# Editing a minibinder against a DUF2314 domain-containing protein

The target is a DUF2314 domain-containing protein from Sphingomonadales.

Target sequence: MTLALAFFLVTVSASVSSAGEPVATFVERDDPELAAASAKARATLSDFLAVLDKGAPDTGGYQVKFALTPTEHIWVENVVRDGDTLTGTLGMKPLRSAHQKGDRVTVKLGEISDWGYWTRDNVAHGFHAYPVLFARLPKVEANARRRELGWPEQ

Starting binder sequence: MSLKEELEEIIYKLQVLAFDWAEGNDKVSEELKETARKLKRVVESSGIKLSKASLEESKDRVKLEIYGENISIYLDVKEGSKLRRAEV

A model of the two together, with the target as the first chain:
């Protein structure tokens, strides 16, 4: 009997009037490629913090991802640092929480599983899980997402 | 209700049901499948230009793929697969 590994990815861009809205995906809780991406993000967190501490105008769009619950990882946008915490707003509505999109949340540095920011040339930096997730999309859809990040198509 | 609002509502419900099924709640199986069928029907009748719209169902798995103009839906959920949600 062959055990099939299932890839779970739900990505939704809202209707044509809502292009660019954040979307969510489902992944296996113990996915080793995503665990490796998170480890890379954690190992390089000091690089992100240096960029965040320097601030505008050369960079912007500062965000971090953390586990809001054991089963839900979510981006926190427009983060501002206060010592060993970052405070920002939730990028989307959670599935298993009373929180709403835009709610203010505070994240400890040790809770961060990914990070990202944008340079003035509209290129995204960080977002360590995205190369893993994009490799699991059809090529056309993955390249559309890469273009939005200022990344080369593949 | 607008098309956008209808799609968002169905997608949210689908995500909740997929989580429940993946965590081993076998009672949501038919509601999940019904919701996936509804999403596909609504998108197909919407006038949105699609490059793909397919739904595969079995006893313990649902795979839904919908791609097109400003829409990208990929769901592949198996009962008890212990998923987590990650924002992309």
């Amino acid at each position: 009997m062959t055990l099939a590994l299932a890839f779970f990815l739900v990505t939704v861009s809202a209707s044509v009037s809502s292009a660019g809205e954040p979307v969510a995906t489902f992944v296996e809780r113990d996915d080793p490629e995503l665990a490796a991406a998170s480890a890379k993000a954690r190992a390089t967190l000091s690089d992100f913090l240096a960029v965040l501490d320097k601030g505008a105008p050369d960079t912007g769009g500062y965000q971090v991802k953390f586990a809001l619950t054991p089963t839900e990882h979510i981006w926190v946008e427009n983060v501002v640092r206060d010592g060993d915490t970052l405070t920002g707003t939730l990028g989307m509505k959670p599935l298993r929480s009373a929180h709403q999109k835009g709610d203010r949340v505070t994240v400890k540095l040790g809770e961060i599983s990914d990070w990202g920011y944008w340079t003035r040339d509209n290129v995204a930096h960080g977002f360590h899980a995205y190369p893993v997730l994009f490799a699991r999309l059809p090529k056309v859809e993955a390249n559309a997402r890469r273009r939005e990040l200022g990344w080369p198509e593949q | 209700m607008s098309l956008k609002e209808e799609l968002e509502e169905i997608i949210y419900k689908l995500q909740v049901l997929a989580f429940d099924w993946a965590e081993g709640n076998d009672k949501v199986s038919e509601e999940l499948k019904e919701t996936a069928r509804k999403l596909k029907r609504v998108v197909e009748s919407s006038g949105i230009k699609l490059s793909k719209a397919s739904l595969e169902e079995s006893k313990d798995r649902v795979k839904l793929e919908i791609y097109g103009e400003n829409i990208s839906i990929y769901l592949d959920v198996k009962e008890g697969s212990k998923l987590r949600r990650a924002e992309v």

All structures and binding outcomes here are computational predictions, not measurements.

## Isoleucine 11 to asparagine, tyrosine 12 to threonine, tyrosine 67 to lysine

These edits, two in the binder's first helix and one in its second strand, give a poorer predicted binder. Neither version docks reliably, so contacts cannot explain the difference. The starting design remains the incumbent, the best so far.

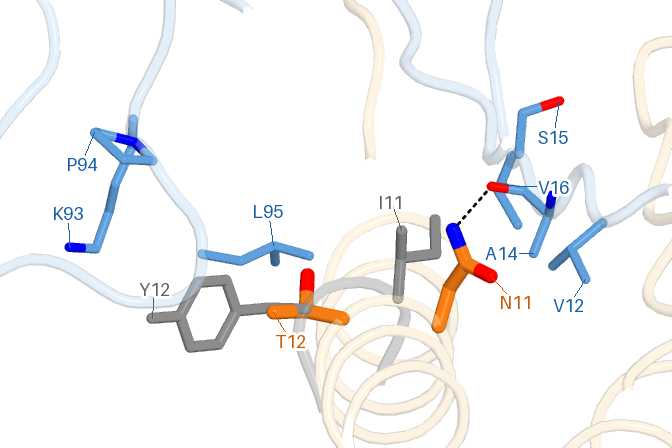
Isoleucine 11 to asparagine and tyrosine 12 to threonine near target Val12, Pro94 and Leu95, with old side chains gray, new ones orange and target residues blue. These views use one predicted model apiece and draw its polar contacts as dashes; the text goes by what most predictions agree on, which may be fewer bonds.

## Arginine 85 to lysine

This fourth-strand edit leaves the modelled interaction about the same. The positive charge is conserved, and the binder's placement is still uncertain. Arg85 stays.

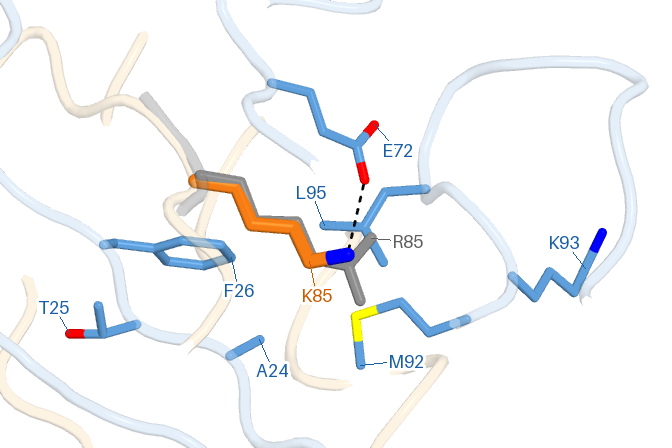
Arginine 85 to lysine, with target Phe26, Glu72 and Met92.

## Glutamate 87 to glutamine

With this fourth-strand edit, the modelled interaction gets stronger. A defined pose emerges: Gln87 packs against target Ile74, Trp75, Gly91 and Met92, and its main chain hydrogen-bonds to target Lys65 and His73. Its side chain bonds to the backbone of target Trp75. A neutral amide probably suits this partly nonpolar site because it is cheaper to bury than a carboxylate and can donate hydrogen bonds. The design becomes the incumbent.

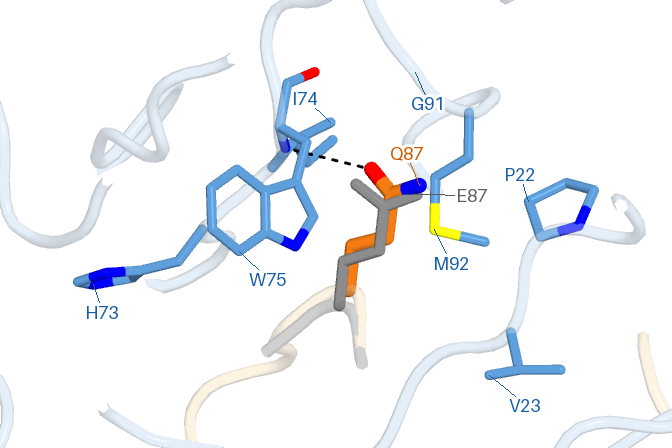
Glutamate 87 to glutamine, with target Ile74, Trp75 and Met92.

## Arginine 84 to asparagine

This edit on the same strand makes a better predicted binder. Both residues pair with the backbone of target Val27, but asparagine trades a hydrogen bond to target His73 for one to Arg29. Removing a positive charge beside that arginine may help, though contacts also change elsewhere. Asn84 is carried forward.

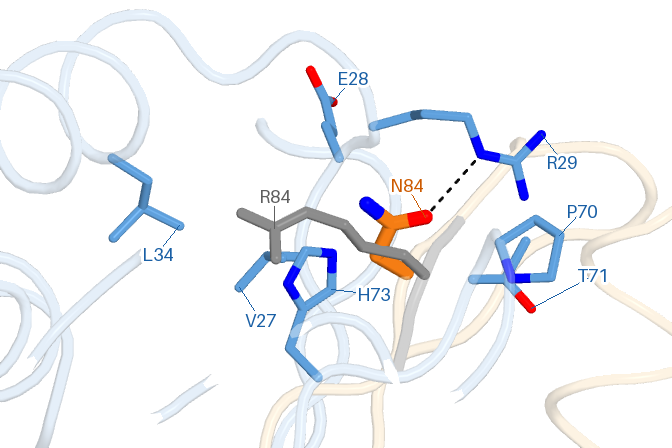
Arginine 84 to asparagine, with target Val27, Arg29 and His73.

## Leucine 7 to glutamine, glutamate 23 to histidine, asparagine 70 to serine

The modelled interaction gets weaker with these edits, two in the first helix and one in a loop. Binder Glu23 forms salt bridges with target Arg29 and Arg96, whereas histidine keeps only a hydrogen bond to Arg29. Ser70 loses a backbone pairing with target Ser13, and Gln7 a marginal contact with Val12. The lost charge pairing is a plausible cause, but is not isolated. The incumbent stands.

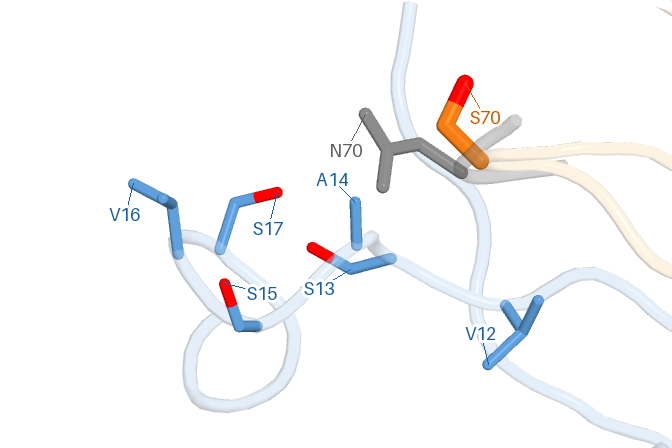
Asparagine 70 to serine, with target Val12 and Ser13.

## Lysine 82 to tyrosine, glutamine 87 to tyrosine

Tyrosines at these loop and fourth-strand positions yield a poorer predicted binder. Tyr82 loses the backbone pairing with target Arg29. Tyr87 still packs and bonds to target Glu72, but gives up glutamine's hydrogen bonds to the backbones of His73 and Trp75. The rings may disturb the strand's alignment, and neither is kept.

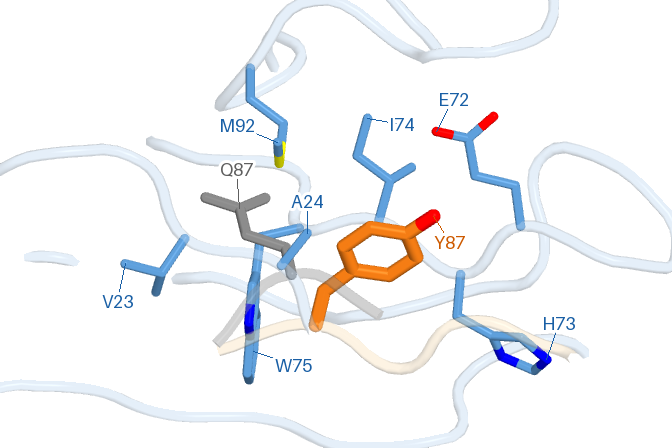
Glutamine 87 to tyrosine, with target Glu72, His73 and Trp75.

## Serine 72 to aspartate

Predicted binding is essentially unchanged by this third-strand edit. The residue's backbone partner moves from target Thr11 to Leu9. Its new carboxylate forms a salt bridge with target Arg145 but lies near Glu141, so attraction and repulsion may cancel. Ser72 stays.

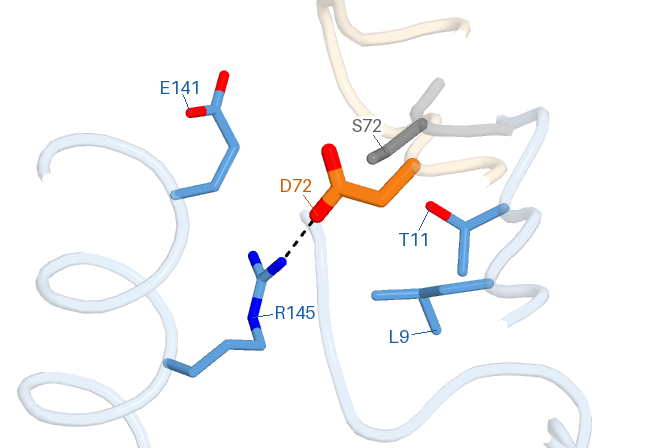
Serine 72 to aspartate, with target Glu141 and Arg145.

## Phenylalanine 19 to leucine, asparagine 84 to arginine

Editing the first helix and restoring the fourth-strand arginine strengthens the modelled interaction. Leu19 keeps the ring's contacts with target Phe26, Thr71 and Arg96 but not Glu72, and Arg84 regains its bond to target His73. Binder Tyr12 and Val16 now also reach target Arg96. Since arginine fared worse than asparagine earlier, the smaller leucine may help by seating the helix better, though it is not tested alone. Both edits enter the incumbent.

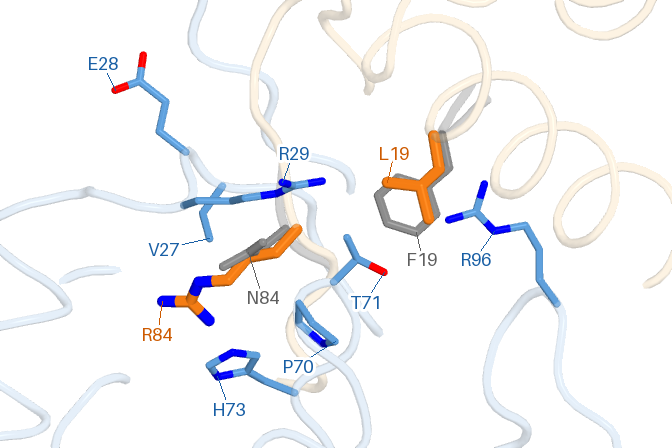
Asparagine 84 to arginine and phenylalanine 19 to leucine, with target Val27, His73 and Arg96.

## Lysine 78 to leucine, leucine 83 to arginine

These edits in the third and fourth strands give a much poorer predicted binder. Leu78 loses lysine's contact with target Thr2. Arg83 still lies against target Phe26, Val27 and Glu28, but lacks the main-chain bond to Arg29, and binder Tyr12 and Val16 let go of target Arg96. Either edit could be responsible, and both are dropped.

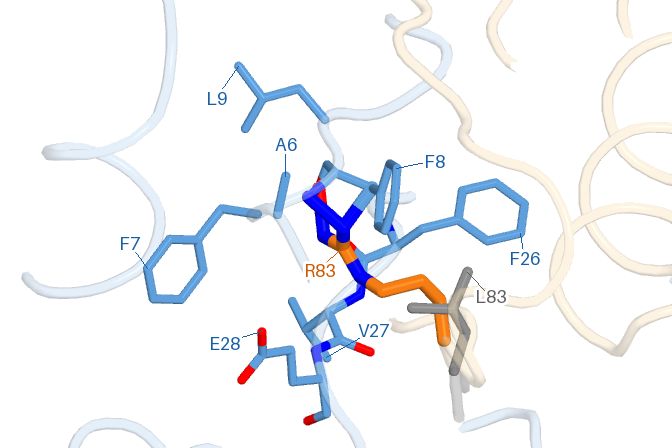
Leucine 83 to arginine, with target Phe26, Val27 and Glu28.

## Isoleucine 11 to histidine, serine 72 to alanine, valine 77 to glutamine

The modelled interaction gets far weaker with one first-helix and two third-strand edits. His11 loses isoleucine's packing against target Phe8. Ala72 rests on target Thr11 and Val12 instead of pairing with the Phe8 backbone, and Gln77 loses a glancing contact with Ala4. Replacing two hydrophobic side chains with polar ones could also unsettle the binder's fold. The incumbent is retained.

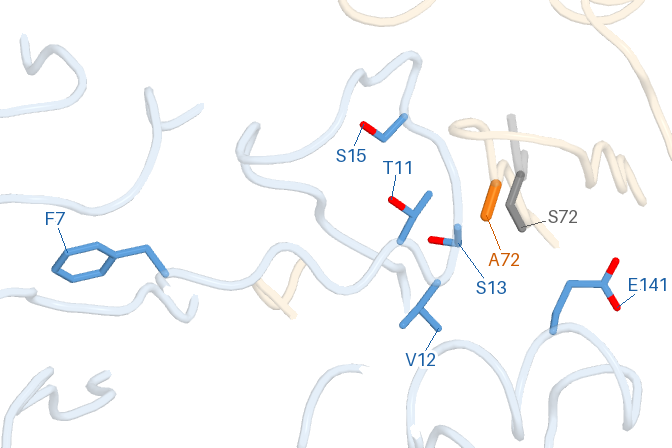
Serine 72 to alanine, with target Thr11, Val12 and Glu141.

## Isoleucine 48 to threonine, leucine 83 to aspartate

A far poorer predicted binder results from these loop and fourth-strand edits. Position 48 has no lasting target contact in either form. Asp83 abandons leucine's packing against target Phe26, Val27 and Glu28, only grazes Arg29, and the pose shifts. A short acid probably suits neither the aromatic ring nor the neighbouring glutamate, though the loop edit may contribute. Neither is kept.

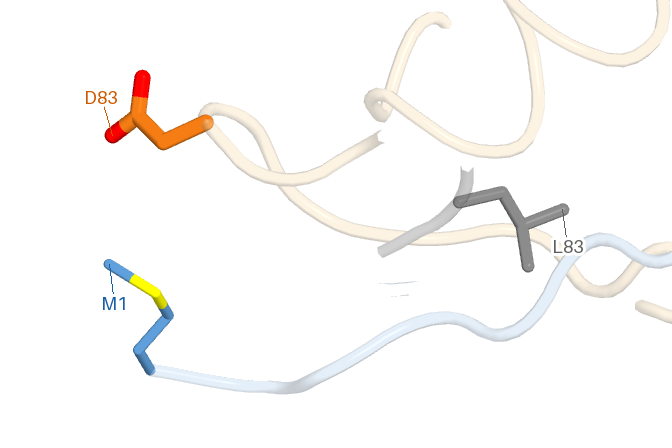
Leucine 83 to aspartate, with the old binder laid onto the new pose and target Met1 drawn.

## Leucine 75 to tryptophan

This third-strand edit weakens the modelled interaction. Leucine packs against target Phe26, while tryptophan meets Phe8 instead. The larger ring may not fit the space beside Phe26, so Leu75 stays.

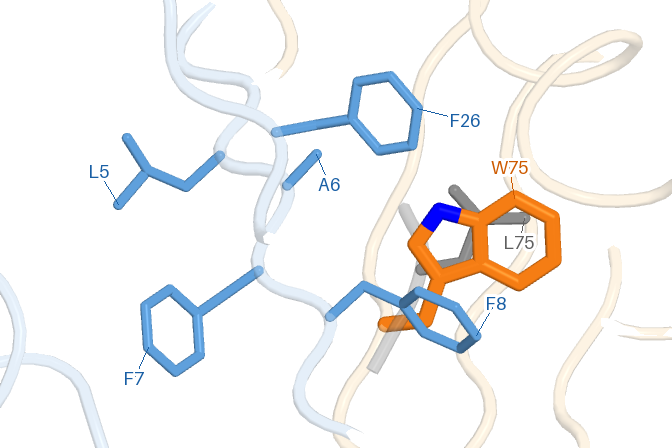
Leucine 75 to tryptophan, with target Phe8 and Phe26.

## Lysine 4 to asparagine, aspartate 20 to glutamate, valine 88 to tyrosine

Two edits in the first helix and one at the C-terminus produce a better predicted binder. Asn4 gives up a salt bridge with target Glu21. The longer Glu20 keeps aspartate's salt bridge with target Arg96 and adds packing against it. Tyr88 retains valine's backbone pairing with target Val23 and most of its packing, loses Phe7, and extends to Leu133, Phe134, Leu137 and Arg145. Filling this largely hydrophobic site is an appealing explanation, but the edits are not separated. All three are carried forward.

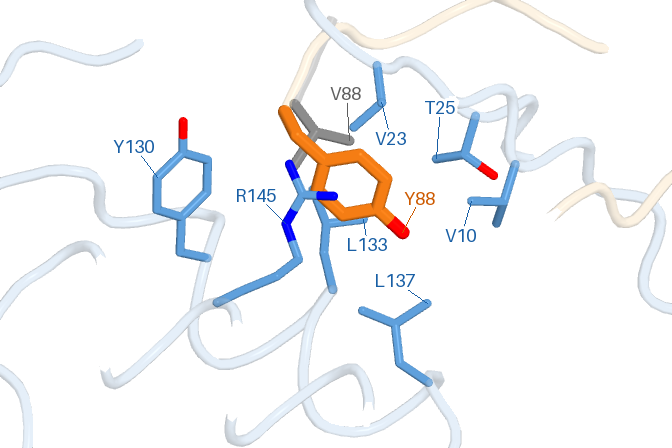
Valine 88 to tyrosine, with target Tyr130, Leu133, Leu137 and Arg145.

## Lysine 78 to leucine

Made alone, this third-strand edit leaves the modelled interaction much weaker. Lys78 has no persistent target contact in the incumbent, whereas leucine packs against target Thr2 and Ala4. Elsewhere, binder Tyr12 loses its bond to target Arg96, and Tyr88 its contact with Arg145. The local contacts do not explain so large a drop. Lys78 stays.

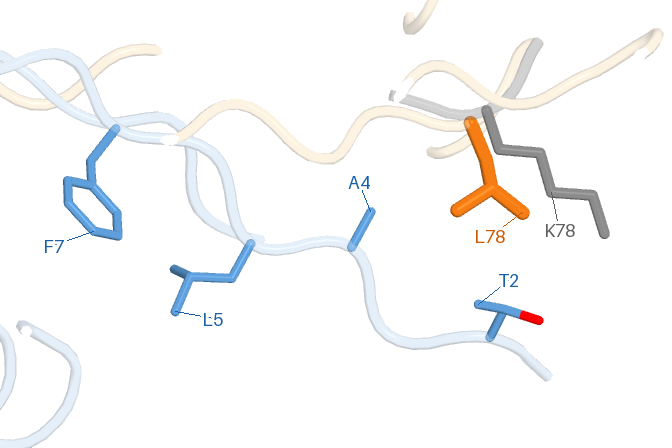
Lysine 78 to leucine, with target Thr2 and Ala4.

## Lysine 78 to leucine, serine 81 to glutamate

Combined with an edit in the following loop, the leucine gives a far poorer predicted binder. Leu78 makes no stable contact, and Glu81 merely brushes target Ala4, where serine had no partner. Binder Leu83 loses its bond to target Arg29, and Glu20 its packing on Arg96. The glutamate does not rescue the leucine, and the incumbent stands.

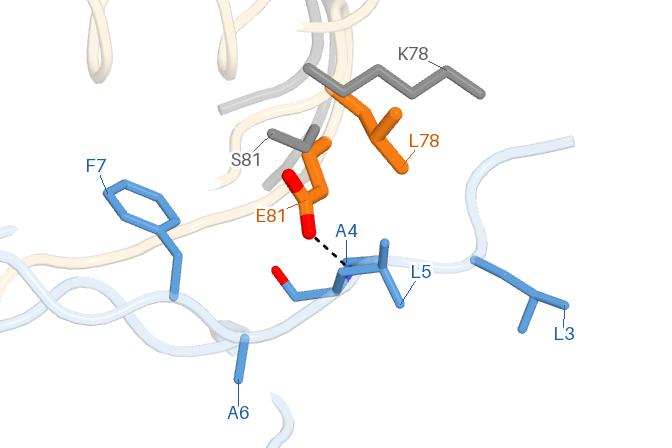
Serine 81 to glutamate and lysine 78 to leucine, with target Leu3, Ala4 and Leu5.

## Serine 54 to threonine, lysine 78 to leucine, serine 81 to glutamate

With a first-strand edit added to that pair, predicted binding falls far below the incumbent's. Position 54 stays clear of the target, and Leu78 skims target Thr2 and Ala4. Glu81 approaches target Glu28, a possible repulsion, although leucine alone suffices for a large loss. None is kept.

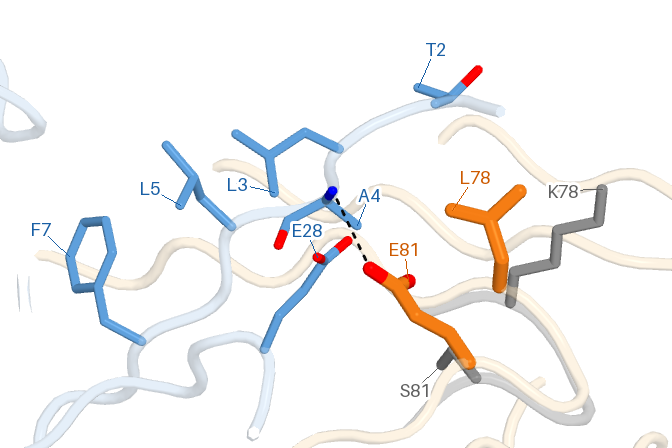
Serine 81 to glutamate and lysine 78 to leucine, with target Thr2, Ala4 and Glu28.

## Leucine 7 to phenylalanine, glutamine 15 to alanine, asparagine 70 to histidine

These edits, two in the first helix and one in a loop, greatly weaken the modelled interaction. Positions 7 and 70, previously without steady partners, now meet target Phe7, the latter only faintly. Ala15 still touches target Phe26 and Leu95, but offers less surface than glutamine. The pose shifts, and no single edit can be blamed. The incumbent holds.

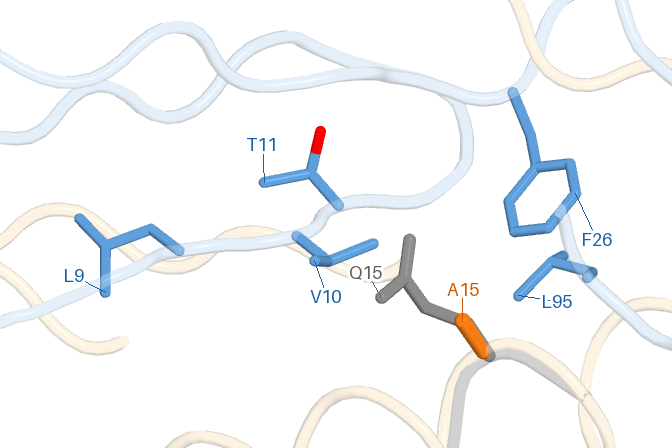
Glutamine 15 to alanine, with target Phe26 and Leu95.

## Serine 54 to threonine

On its own, this first-strand edit makes no appreciable difference to predicted binding. Neither residue engages the target, consistent with a tolerant position outside the interface. Ser54 stays.

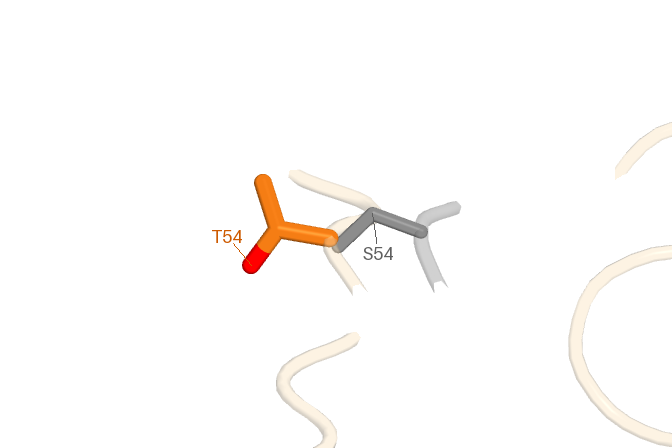
Serine 54 to threonine, with no target residue close enough to be drawn.

## The final design

The best design overall carries lysine 4 to asparagine, phenylalanine 19 to leucine, aspartate 20 to glutamate, glutamate 87 to glutamine and valine 88 to tyrosine, with position 84 back at arginine. It is a far better predicted binder than the start, and its interface is modelled with confidence.

Final binder sequence: MSLNEELEEIIYKLQVLALEWAEGNDKVSEELKETARKLKRVVESSGIKLSKASLEESKDRVKLEIYGENISIYLDVKEGSKLRRAQY

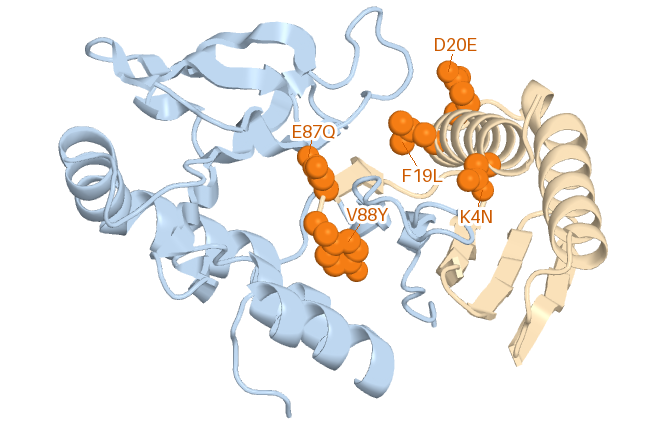
The final complex, with the target pale blue, the binder pale orange and side chains that differ from the start as orange spheres.

## What the predictions favor

The predictions favor a binder whose residues 82 to 88 run between two target segments, pairing backbones with Val23 to Arg29 on one side and Thr71 and His73 on the other. The clearest side-chain preference is glutamine over glutamate at binder position 87. The best design also has hydrophobic Leu83 against target Phe26, Arg85 paired with target Glu72, and aromatic Tyr88 among target Tyr130, Leu133, Phe134 and Leu137. Position 84 accommodates arginine or asparagine.

The binder's first helix supplies the other main surface. Tyr12, Gln15, Val16 and Leu19 together cover target Phe26, Leu95 and Arg96, while acidic side chains at 20 and 23 meet target Arg96 and Arg29.

Single edits argue against tryptophan at binder position 75 and, strongly, leucine at 78, even though both can make new contacts. Combined edits suggest, less certainly, avoiding charge at 83, tyrosine at 82 or 87, and loss of the acid at 23.